The target is a response regulator receiver domain-containing protein from Insolitispirillum peregrinum. Its site combines a helical face with a neighbouring loop and the start of another helix, offering both nonpolar and charged side chains.

Target sequence: MMTGKGEVRILVVDDDPNFRRLMRAILSAISTAEIAEAGDGHQALQVMRDFSPTLILVDWHMQPMGGAEFISHIRTHTDSPNPLVPIVVVTGHAESGLATQIRDVGADDFVVKPVSPRTVLGRILRVLQAPRLYVRSGDYMGPDRRRRTQENLPDDRRRPDGLSAKVDG

Starting binder, a three-helix miniprotein of 67 residues: SLGYHESVKELALFAKEVINPTPEQLEFFREFIKDAERAIPKNPPKIAKQIRKAVKAAEKVLKAAAQ

The two are predicted to dock like this:
Amino acid sequence: MMTGKGEVRILVVDDDPNFRRLMRAILSAISTAEIAEAGDGHQALQVMRDFSPTLILVDWHMQPMGGAEFISHIRTHTDSPNPLVPIVVVTGHAESGLATQIRDVGADDFVVKPVSPRTVLGRILRVLQAPRLYVRSGDYMGPDRRRRTQENLPDDRRRPDGLSAKVDG
Amino acid sequence: SLGYHESVKELALFAKEVINPTPEQLEFFREFIKDAERAIPKNPPKIAKQIRKAVKAAEKVLKAAAQ
Repeated sequence: MMTGKGEVRILVVDDDPNFRRLMRAILSAISTAEIAEAGDGHQALQVMRDFSPTLILVDWHMQPMGGAEFISHIRTHTDSPNPLVPIVVVTGHAESGLATQIRDVGADDFVVKPVSPRTVLGRILRVLQAPRLYVRSGDYMGPDRRRRTQENLPDDRRRPDGLSAKVDG
Repeated sequence: SLGYHESVKELALFAKEVINPTPEQLEFFREFIKDAERAIPKNPPKIAKQIRKAVKAAEKVLKAAAQ
């Protein structure tokens, strides 16, 4: 399958210009990708309107608008440029409960810094190619945020293990 | 300086993993080496050592690509 330039459009959101430059160089290995950058969540929302990213790579800790607020805006606000856009979070440390927080705001996946090209490219391609269940719940529109367990349920992909293991942040 | 420190570790990983670097990747390594020469004297010795290690990795990529 051959795709043309611009069929993959990746927005890199991070307030560190050195990290953005590095990520652009890594992502240039995807020959069909166009890359845009933003330094915070406010700039990212503006870039989304003209660039129309097919995936967002976003830092969790940035200012003035951080990753959590940015993702929440995309998934819940009526003026969101694309409430269903795939989002991968990049974070410096996997603190207890952080993975849950990231999924609860509506991110599709995350990676922990320092990232290798193999890890970040693999995660991006997996997210772009994987089918996702999307839900509408109140103001929220985006990927299913419910916890997956080891057992599949008939009503979704969640698997309880005999006890309710659902933990919301 | 902490943000620069994290980027240097990722750059070293990038330089070691890259195969058949693109022209954009080669230009990235050239610009990194130029920036690193200015950054080394401004950083504590431990961080400067990490920057020099990443520079050596980037130089290996550029040397291999020149063949």

The structures here are computed, so read every effect on binding as a prediction, not a measurement. Substitutions always belong to the binder, and each variant is compared with the working design, the best so far.

Q: Do aspartate in place of Pro44 and valine in place of Ala57 weaken or strengthen the predicted grip?

A: They weaken it greatly, leaving no reliable pose. Neither loop residue Pro44 nor Ala57, in helix 3, steadily touches the target, so contacts do not explain this.

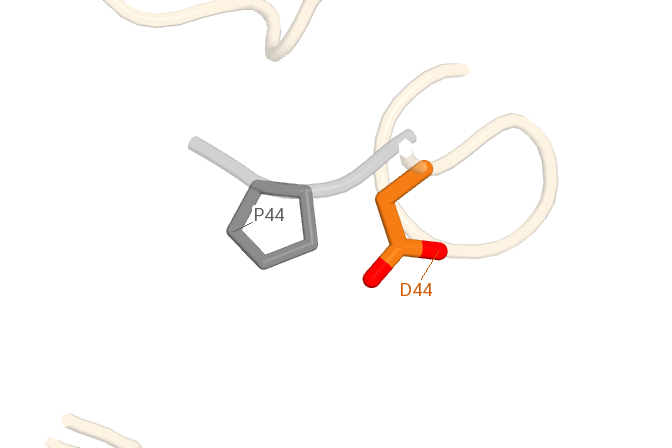
Aspartate in place of Pro44, with no target residue nearby; close-ups show old side chains gray, new ones orange and target residues blue. Throughout, dashed lines are the polar contacts of just the one model drawn; a bond that most other predictions lack is treated as absent in the text.

Q: What is the modelled outcome of valine in place of Tyr4 and alanine in place of Phe14?

A: Severely impaired binding, with no dependable placement. From helix 1, Tyr4 rests on target Asn18, and Phe14 on target Leu22, Ala25, Ile26 and Pro117. Smaller side chains probably leave this surface uncovered.

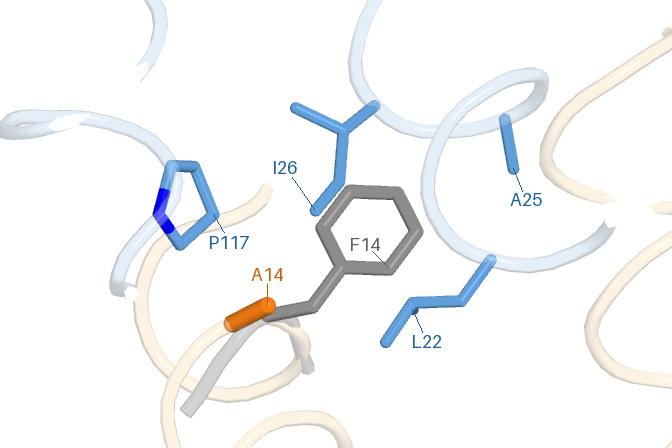
Alanine in place of Phe14, overlaid on the earlier pose beside target Leu22, Ala25, Ile26 and Pro117.

Q: Are threonine in place of Val18 and leucine in place of Ile47 harmful or helpful?

A: Helpful, the prediction suggests, and this becomes the working design. Neither position, in a loop and helix 3 respectively, holds a target contact before or after. Binder Glu24 newly meets target Arg24, so the benefit may be indirect.

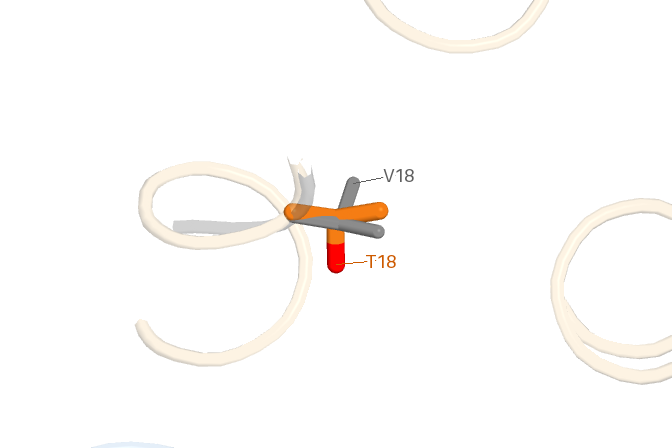
Threonine in place of Val18, with no target residue close enough to draw.

Q: Are tyrosine in place of Phe14 and threonine in place of Glu24 an upgrade?

A: No, a steep predicted downgrade, with the pose uncertain. Tyrosine brings a hydroxyl to the nonpolar patch of target Ala25, Ile26 and Pro117. Threonine may lack the reach of Glu24, in helix 2, to target Arg24 and Ser28. Either could be responsible.

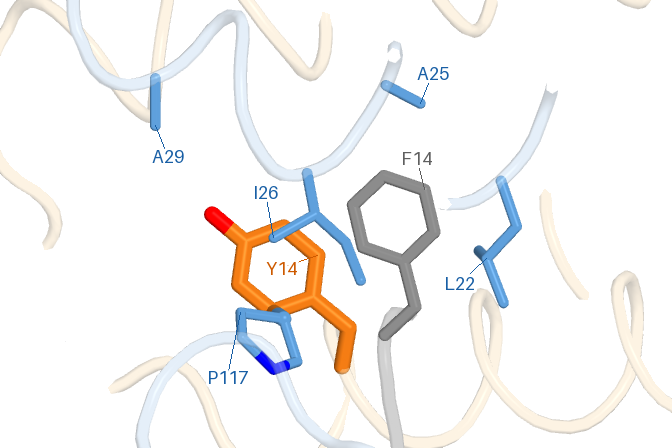
Tyrosine in place of Phe14, near target Leu22, Ala25, Ile26, Ala29 and Pro117.

Q: With valine in place of Phe28, is predicted binding tighter, looser or the same?

A: Much looser. From helix 2, Phe28 lies against target Arg21, Leu22 and Ala25, and valine loses Leu22. This lone substitution suggests that being nonpolar is insufficient here: the ring's reach matters too.

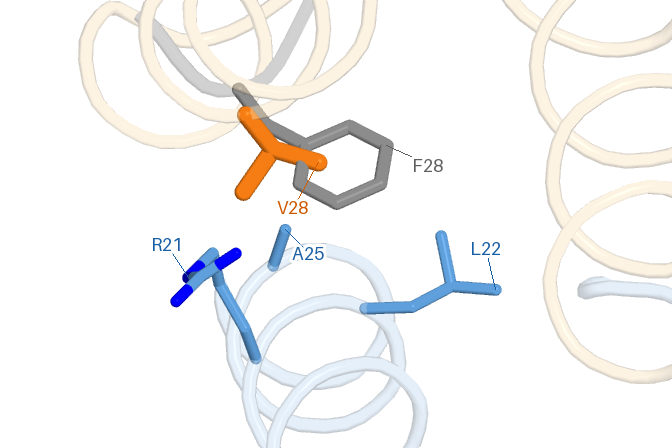
Valine in place of Phe28, beside target Arg21, Leu22 and Ala25.

Q: With serine in place of Tyr4, tyrosine in place of Glu10, tryptophan in place of Leu11 and isoleucine in place of Phe28, should we expect improvement?

A: No, expect a sharp decline and no trustworthy pose. Tyr4 has no steady contact at this stage, but Glu10 packs against target Phe19, Pro114 and Val115 and hydrogen-bonds to the Val115 backbone. Leu11 meets target Leu22. Large rings may crowd these helix 1 positions while isoleucine underfills position 28.

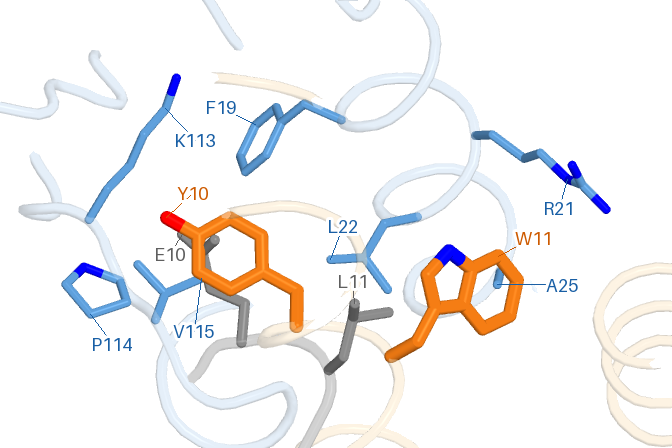
Tyrosine in place of Glu10 and tryptophan in place of Leu11, near target Phe19, Leu22, Pro114 and Val115.

Q: Does the predicted grip weaken or strengthen with phenylalanine in place of both Tyr4 and Ser7, isoleucine in place of Phe14 and aspartate in place of Glu17?

A: It weakens drastically, and the placement is unclear. Positions 4 and 7 have no steady contacts to lose. Glu17, in helix 1, hydrogen-bonds to target Ser116 and the Arg118 backbone. Aspartate may fall short of them, and isoleucine may cover less surface than the Phe14 ring.

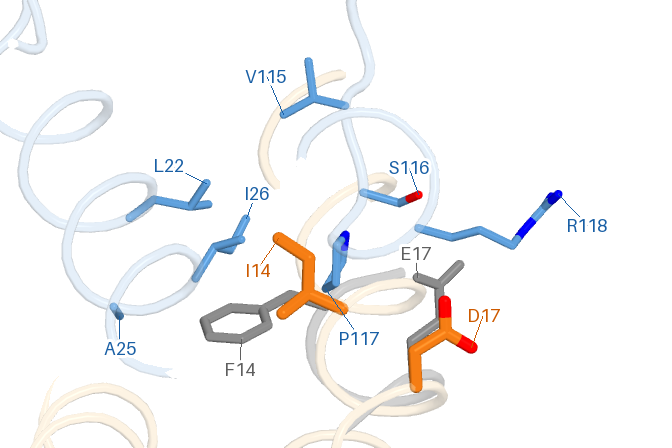
Isoleucine in place of Phe14 and aspartate in place of Glu17, overlaid on the earlier pose near target Ile26, Ser116, Pro117 and Arg118.

Q: How does modelled binding respond to glutamine in place of Gly3 and valine in place of Glu10?

A: It is badly impaired. Gln3 only grazes target Asp16 and Asn18. Val10 touches target Leu22 and Pro114, but its side chain cannot hydrogen-bond to the Val115 backbone. That loss plausibly outweighs a new salt bridge between binder Glu17 and target Arg118.

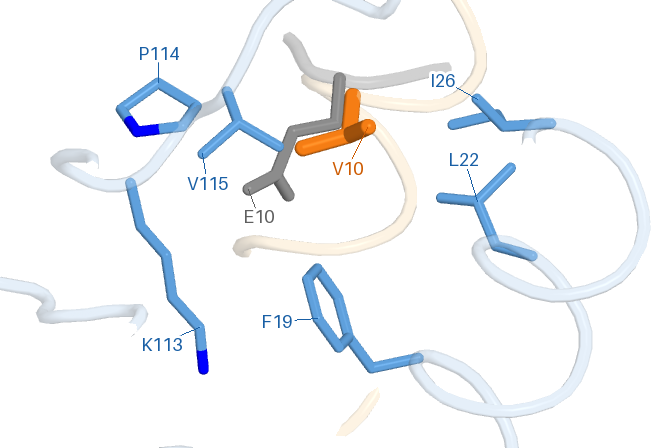
Valine in place of Glu10, near target Phe19, Leu22, Pro114 and Val115.

Q: Do aspartate in place of Glu10 and leucine in place of Phe14 harm or help?

A: They are predicted to harm, though less than the earlier setbacks. Asp10 keeps the bond to the target's Val115 backbone, while Leu14 keeps target Ile26 and Pro117 but loses Ala25. Conserving each residue's chemistry may limit the damage.

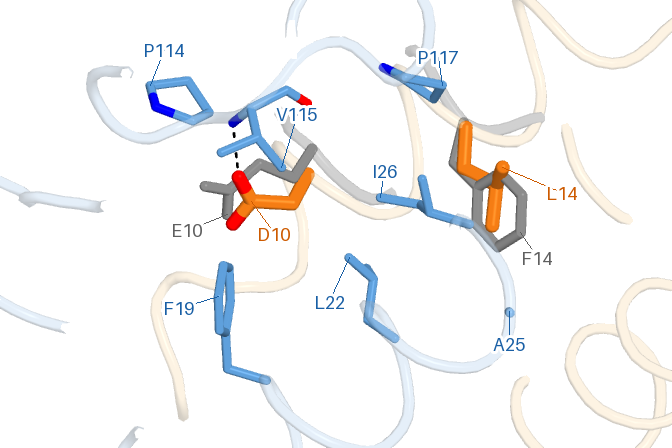
Aspartate in place of Glu10 and leucine in place of Phe14, near target Phe19, Ile26, Val115 and Pro117.

Q: Would arginine in place of Glu24 and leucine in place of Glu31 upgrade the working design?

A: No, the model gives a major downgrade and no settled pose. Glu24 lies against target Arg24 and Ser28, and Glu31 brushes target Arg21. Removing both acids and adding a positive charge probably suits these arginines poorly.

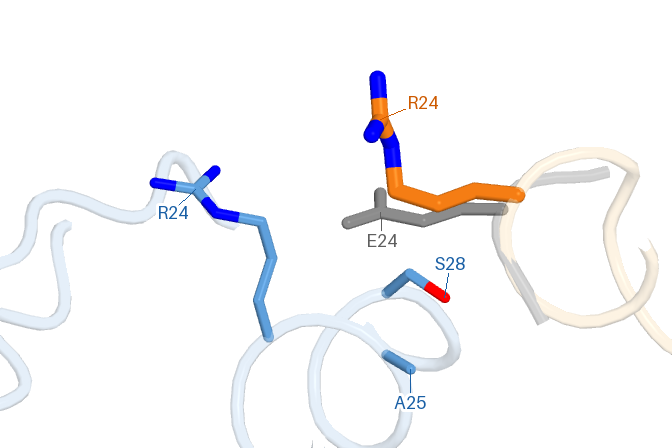
Arginine in place of Glu24, overlaid on the earlier pose beside target Arg24, Ala25 and Ser28.

Q: What is the verdict on aspartate in place of Glu10 and lysine in place of Phe28?

A: Far looser predicted binding, without a credible pose. Asp10 retained its contacts earlier, so suspicion falls on lysine, which trades the ring covering target Leu22 for a positive charge near target Arg21.

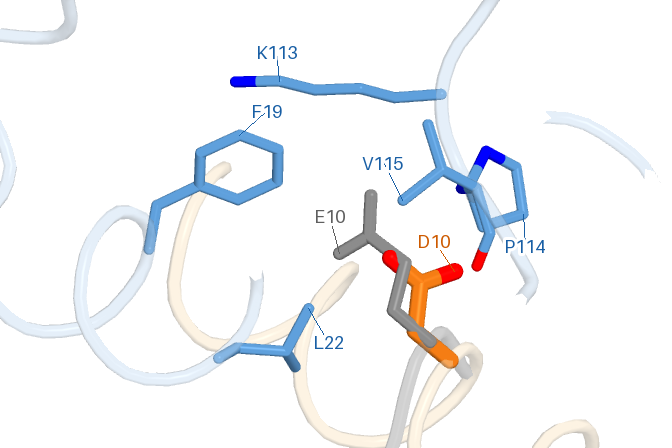
Aspartate in place of Glu10, overlaid on the earlier pose near target Phe19, Pro114 and Val115.

Q: Should we expect improvement from lysine in place of Glu10 and glutamine in place of Phe28?

A: No, expect a large decline, with the binder's position unresolved. Lysine cannot accept a hydrogen bond from the target's Val115 backbone, and polar glutamine seems a poor cover for target Leu22 and Ala25.

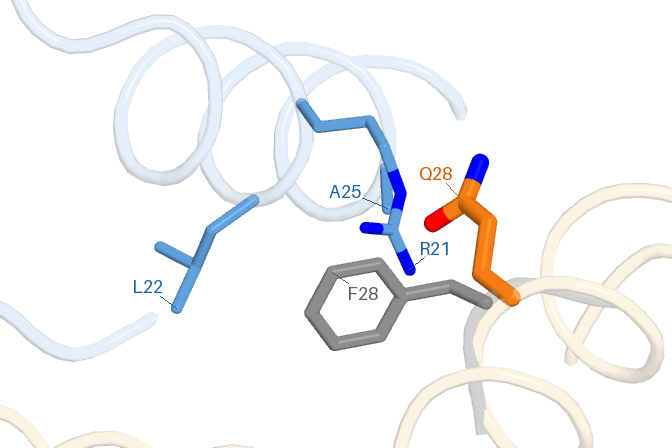
Glutamine in place of Phe28, overlaid on the earlier pose beside target Arg21, Leu22 and Ala25.

Q: Do phenylalanine in place of Tyr4, glutamine in place of both Glu10 and Glu31, and asparagine in place of Phe14 weaken or strengthen the grip?

A: The modelled grip is far weaker, and no convincing pose emerges. Asparagine puts a small polar group where Phe14 covers target Ile26 and Pro117. Neutralising the acids near target Val115 and Arg21 may also contribute.

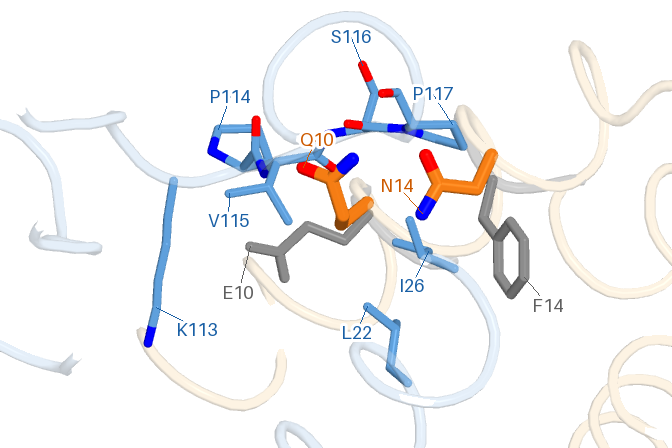
Asparagine in place of Phe14 and glutamine in place of Glu10, overlaid on the earlier pose near target Ile26, Val115 and Pro117.

Q: What is the binding outcome of lysine in place of Gly3?

A: Improved predicted binding, and the substitution is carried forward. Neither residue steadily contacts the target, and binder Glu24 loses target Arg24, so contacts offer no explanation. Lysine may stabilise helix 1 better than flexible glycine.

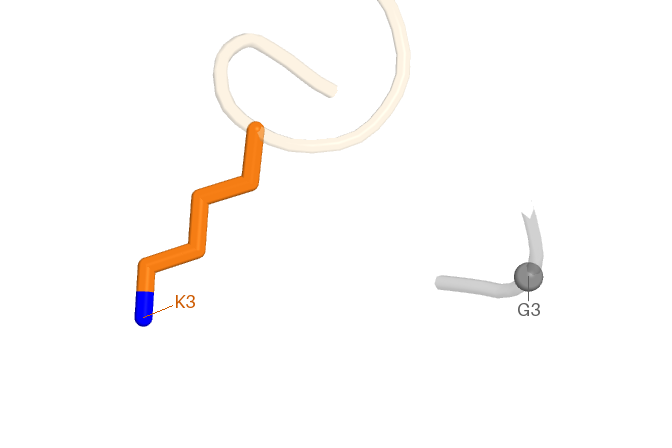
Lysine in place of Gly3, with the old binder overlaid on the new pose and no target residue nearby.

Q: Are methionine in place of Leu11 and alanine in place of Glu17 harmful or helpful?

A: Very harmful in the model, which finds no reliable pose. Leu11 only skims target Leu22, but Glu17 now forms a salt bridge with target Arg118 alongside its hydrogen bonds. Alanine's side chain can supply neither, making it the likelier cause.

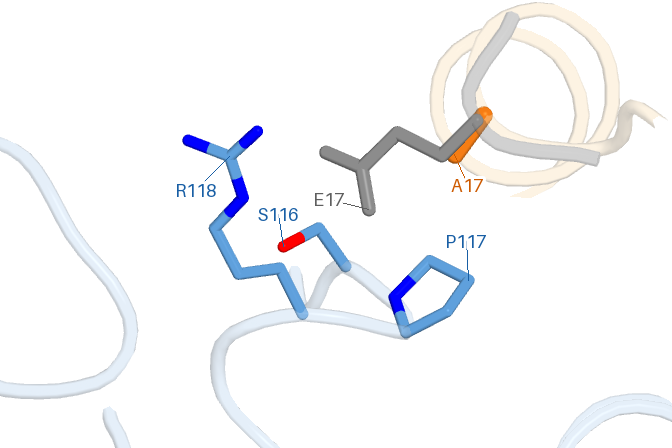
Alanine in place of Glu17, beside target Ser116, Pro117 and Arg118.

Q: Are tyrosine in place of Lys9, valine in place of Ala15, alanine in place of Pro41 and threonine in place of Lys42 an upgrade?

A: No, a predicted downgrade. Lys9, in helix 1, packs against target Pro114, which tyrosine hardly reaches. The other positions have no steady contact, though branched valine and threonine could strain their helices.

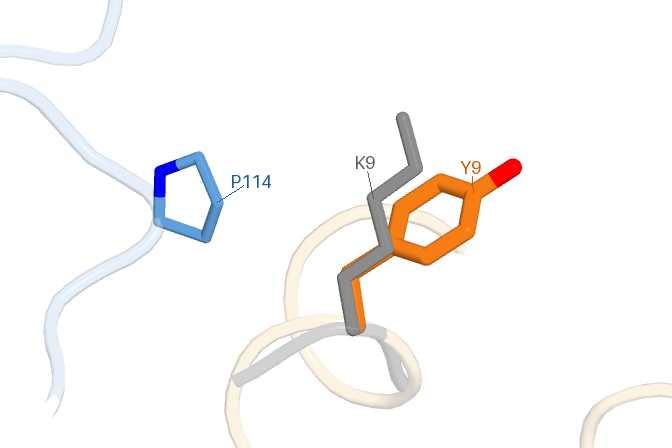
Tyrosine in place of Lys9, near target Pro114.

Q: Tighter, looser or the same with valine in place of Leu13, isoleucine in place of Phe14, glutamine in place of Glu17 and glutamate in place of Asp35?

A: Much looser, as computed, with the pose in doubt. Leu13 rests on target Pro114 and Ser116, while Asp35 just brushes target Arg21. Shrinking positions 13 and 14 probably loosens packing, and glutamine cannot form the salt bridge to target Arg118.

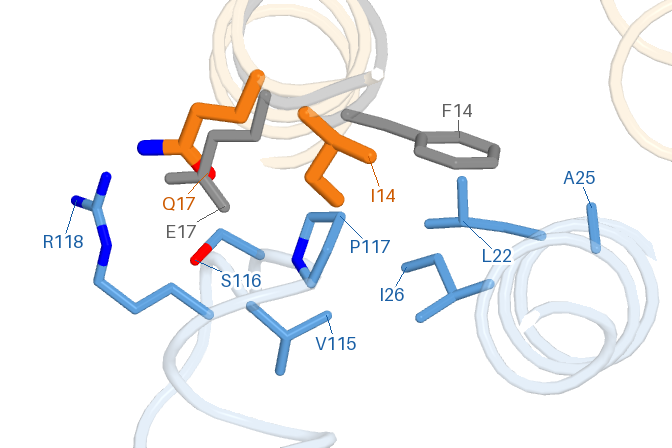
Isoleucine in place of Phe14 and glutamine in place of Glu17, overlaid on the earlier pose near target Ile26, Pro117 and Arg118.

Q: If we introduce glutamate in place of Lys3 and isoleucine in place of Ala57, should the binder improve?

A: Yes, a large improvement is expected, and both are kept. Glu3 now packs against target Lys113, a plausible charge match, while Ile57 makes no steady contact. The pose shifts: binder Tyr4 gains target Asn18, Phe19 and Leu22, while binder Glu10 leaves the latter pair and Lys9 leaves target Pro114. Neither substitution can take sole credit.

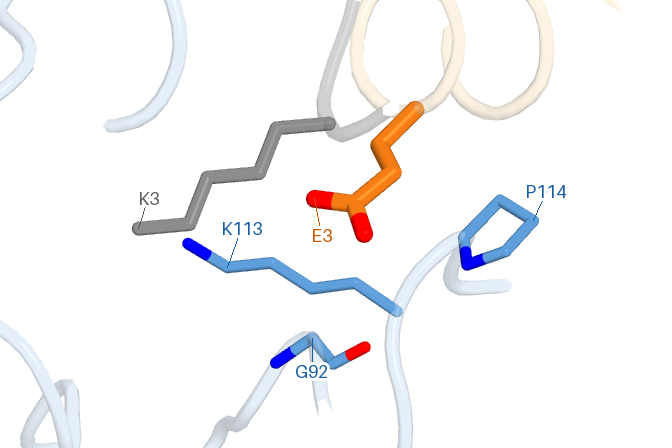
Glutamate in place of Lys3, with the old binder overlaid on the new pose, near target Gly92, Lys113 and Pro114.

Q: Do glutamine in place of Glu6, tyrosine in place of Lys9, glycine in place of Lys34 and glutamate in place of Lys60 weaken or strengthen the predicted grip?

A: They strengthen it, and all are kept. Gln6, in helix 1, rests on target Pro114 as glutamate did, and the others make no steady contact, leaving the gain unexplained. Unlike before, Tyr9 displaces no contact.

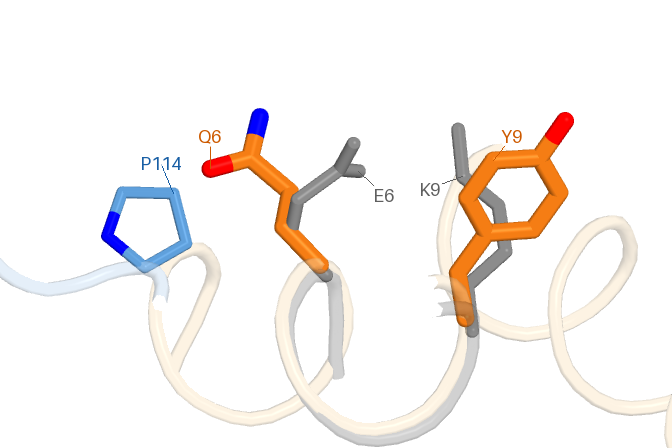
Glutamine in place of Glu6 and tyrosine in place of Lys9, near target Pro114.

This variant is the best overall, with a confidently modelled interface and far better predicted binding than the start.

Final binder: SLEYHQSVYELALFAKETINPTPEQLEFFREFIGDAERAIPKNPPKLAKQIRKAVKIAEEVLKAAAQ

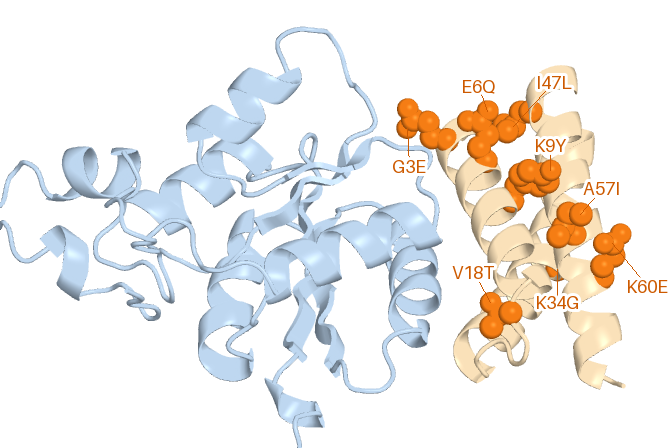
The final complex, target pale blue and binder pale orange, with side chains that differ from the start as orange spheres.

The predictions favor large nonpolar side chains at the centre. Binder Phe28 covers target Arg21, Leu22 and Ala25, and has the clearest individual support. In the final pose, binder Phe14 covers target Pro117 and Leu121, Leu11 meets target Leu22, Ile26 and Pro117, and Tyr4 lies over target Asn18, Phe19 and Leu22.

Around them, the predictions favor acids facing the target's basic residues: Glu3 by Lys113 and Glu17 by Arg118. Binder Glu10 now rests on target Ser116, and small, polar Ser7 bonds to the target's Val115 backbone. Binder Thr22 and Gln25 hydrogen-bond to target Ser28 and the Ala25 backbone, with binder Glu24 also against Ser28.

The predictions argue against smaller or polar residues at binder positions 14 and 28, replacing Glu10 or Glu17, and adding positive charge beside the target's arginines, although most of that evidence comes from combined substitutions.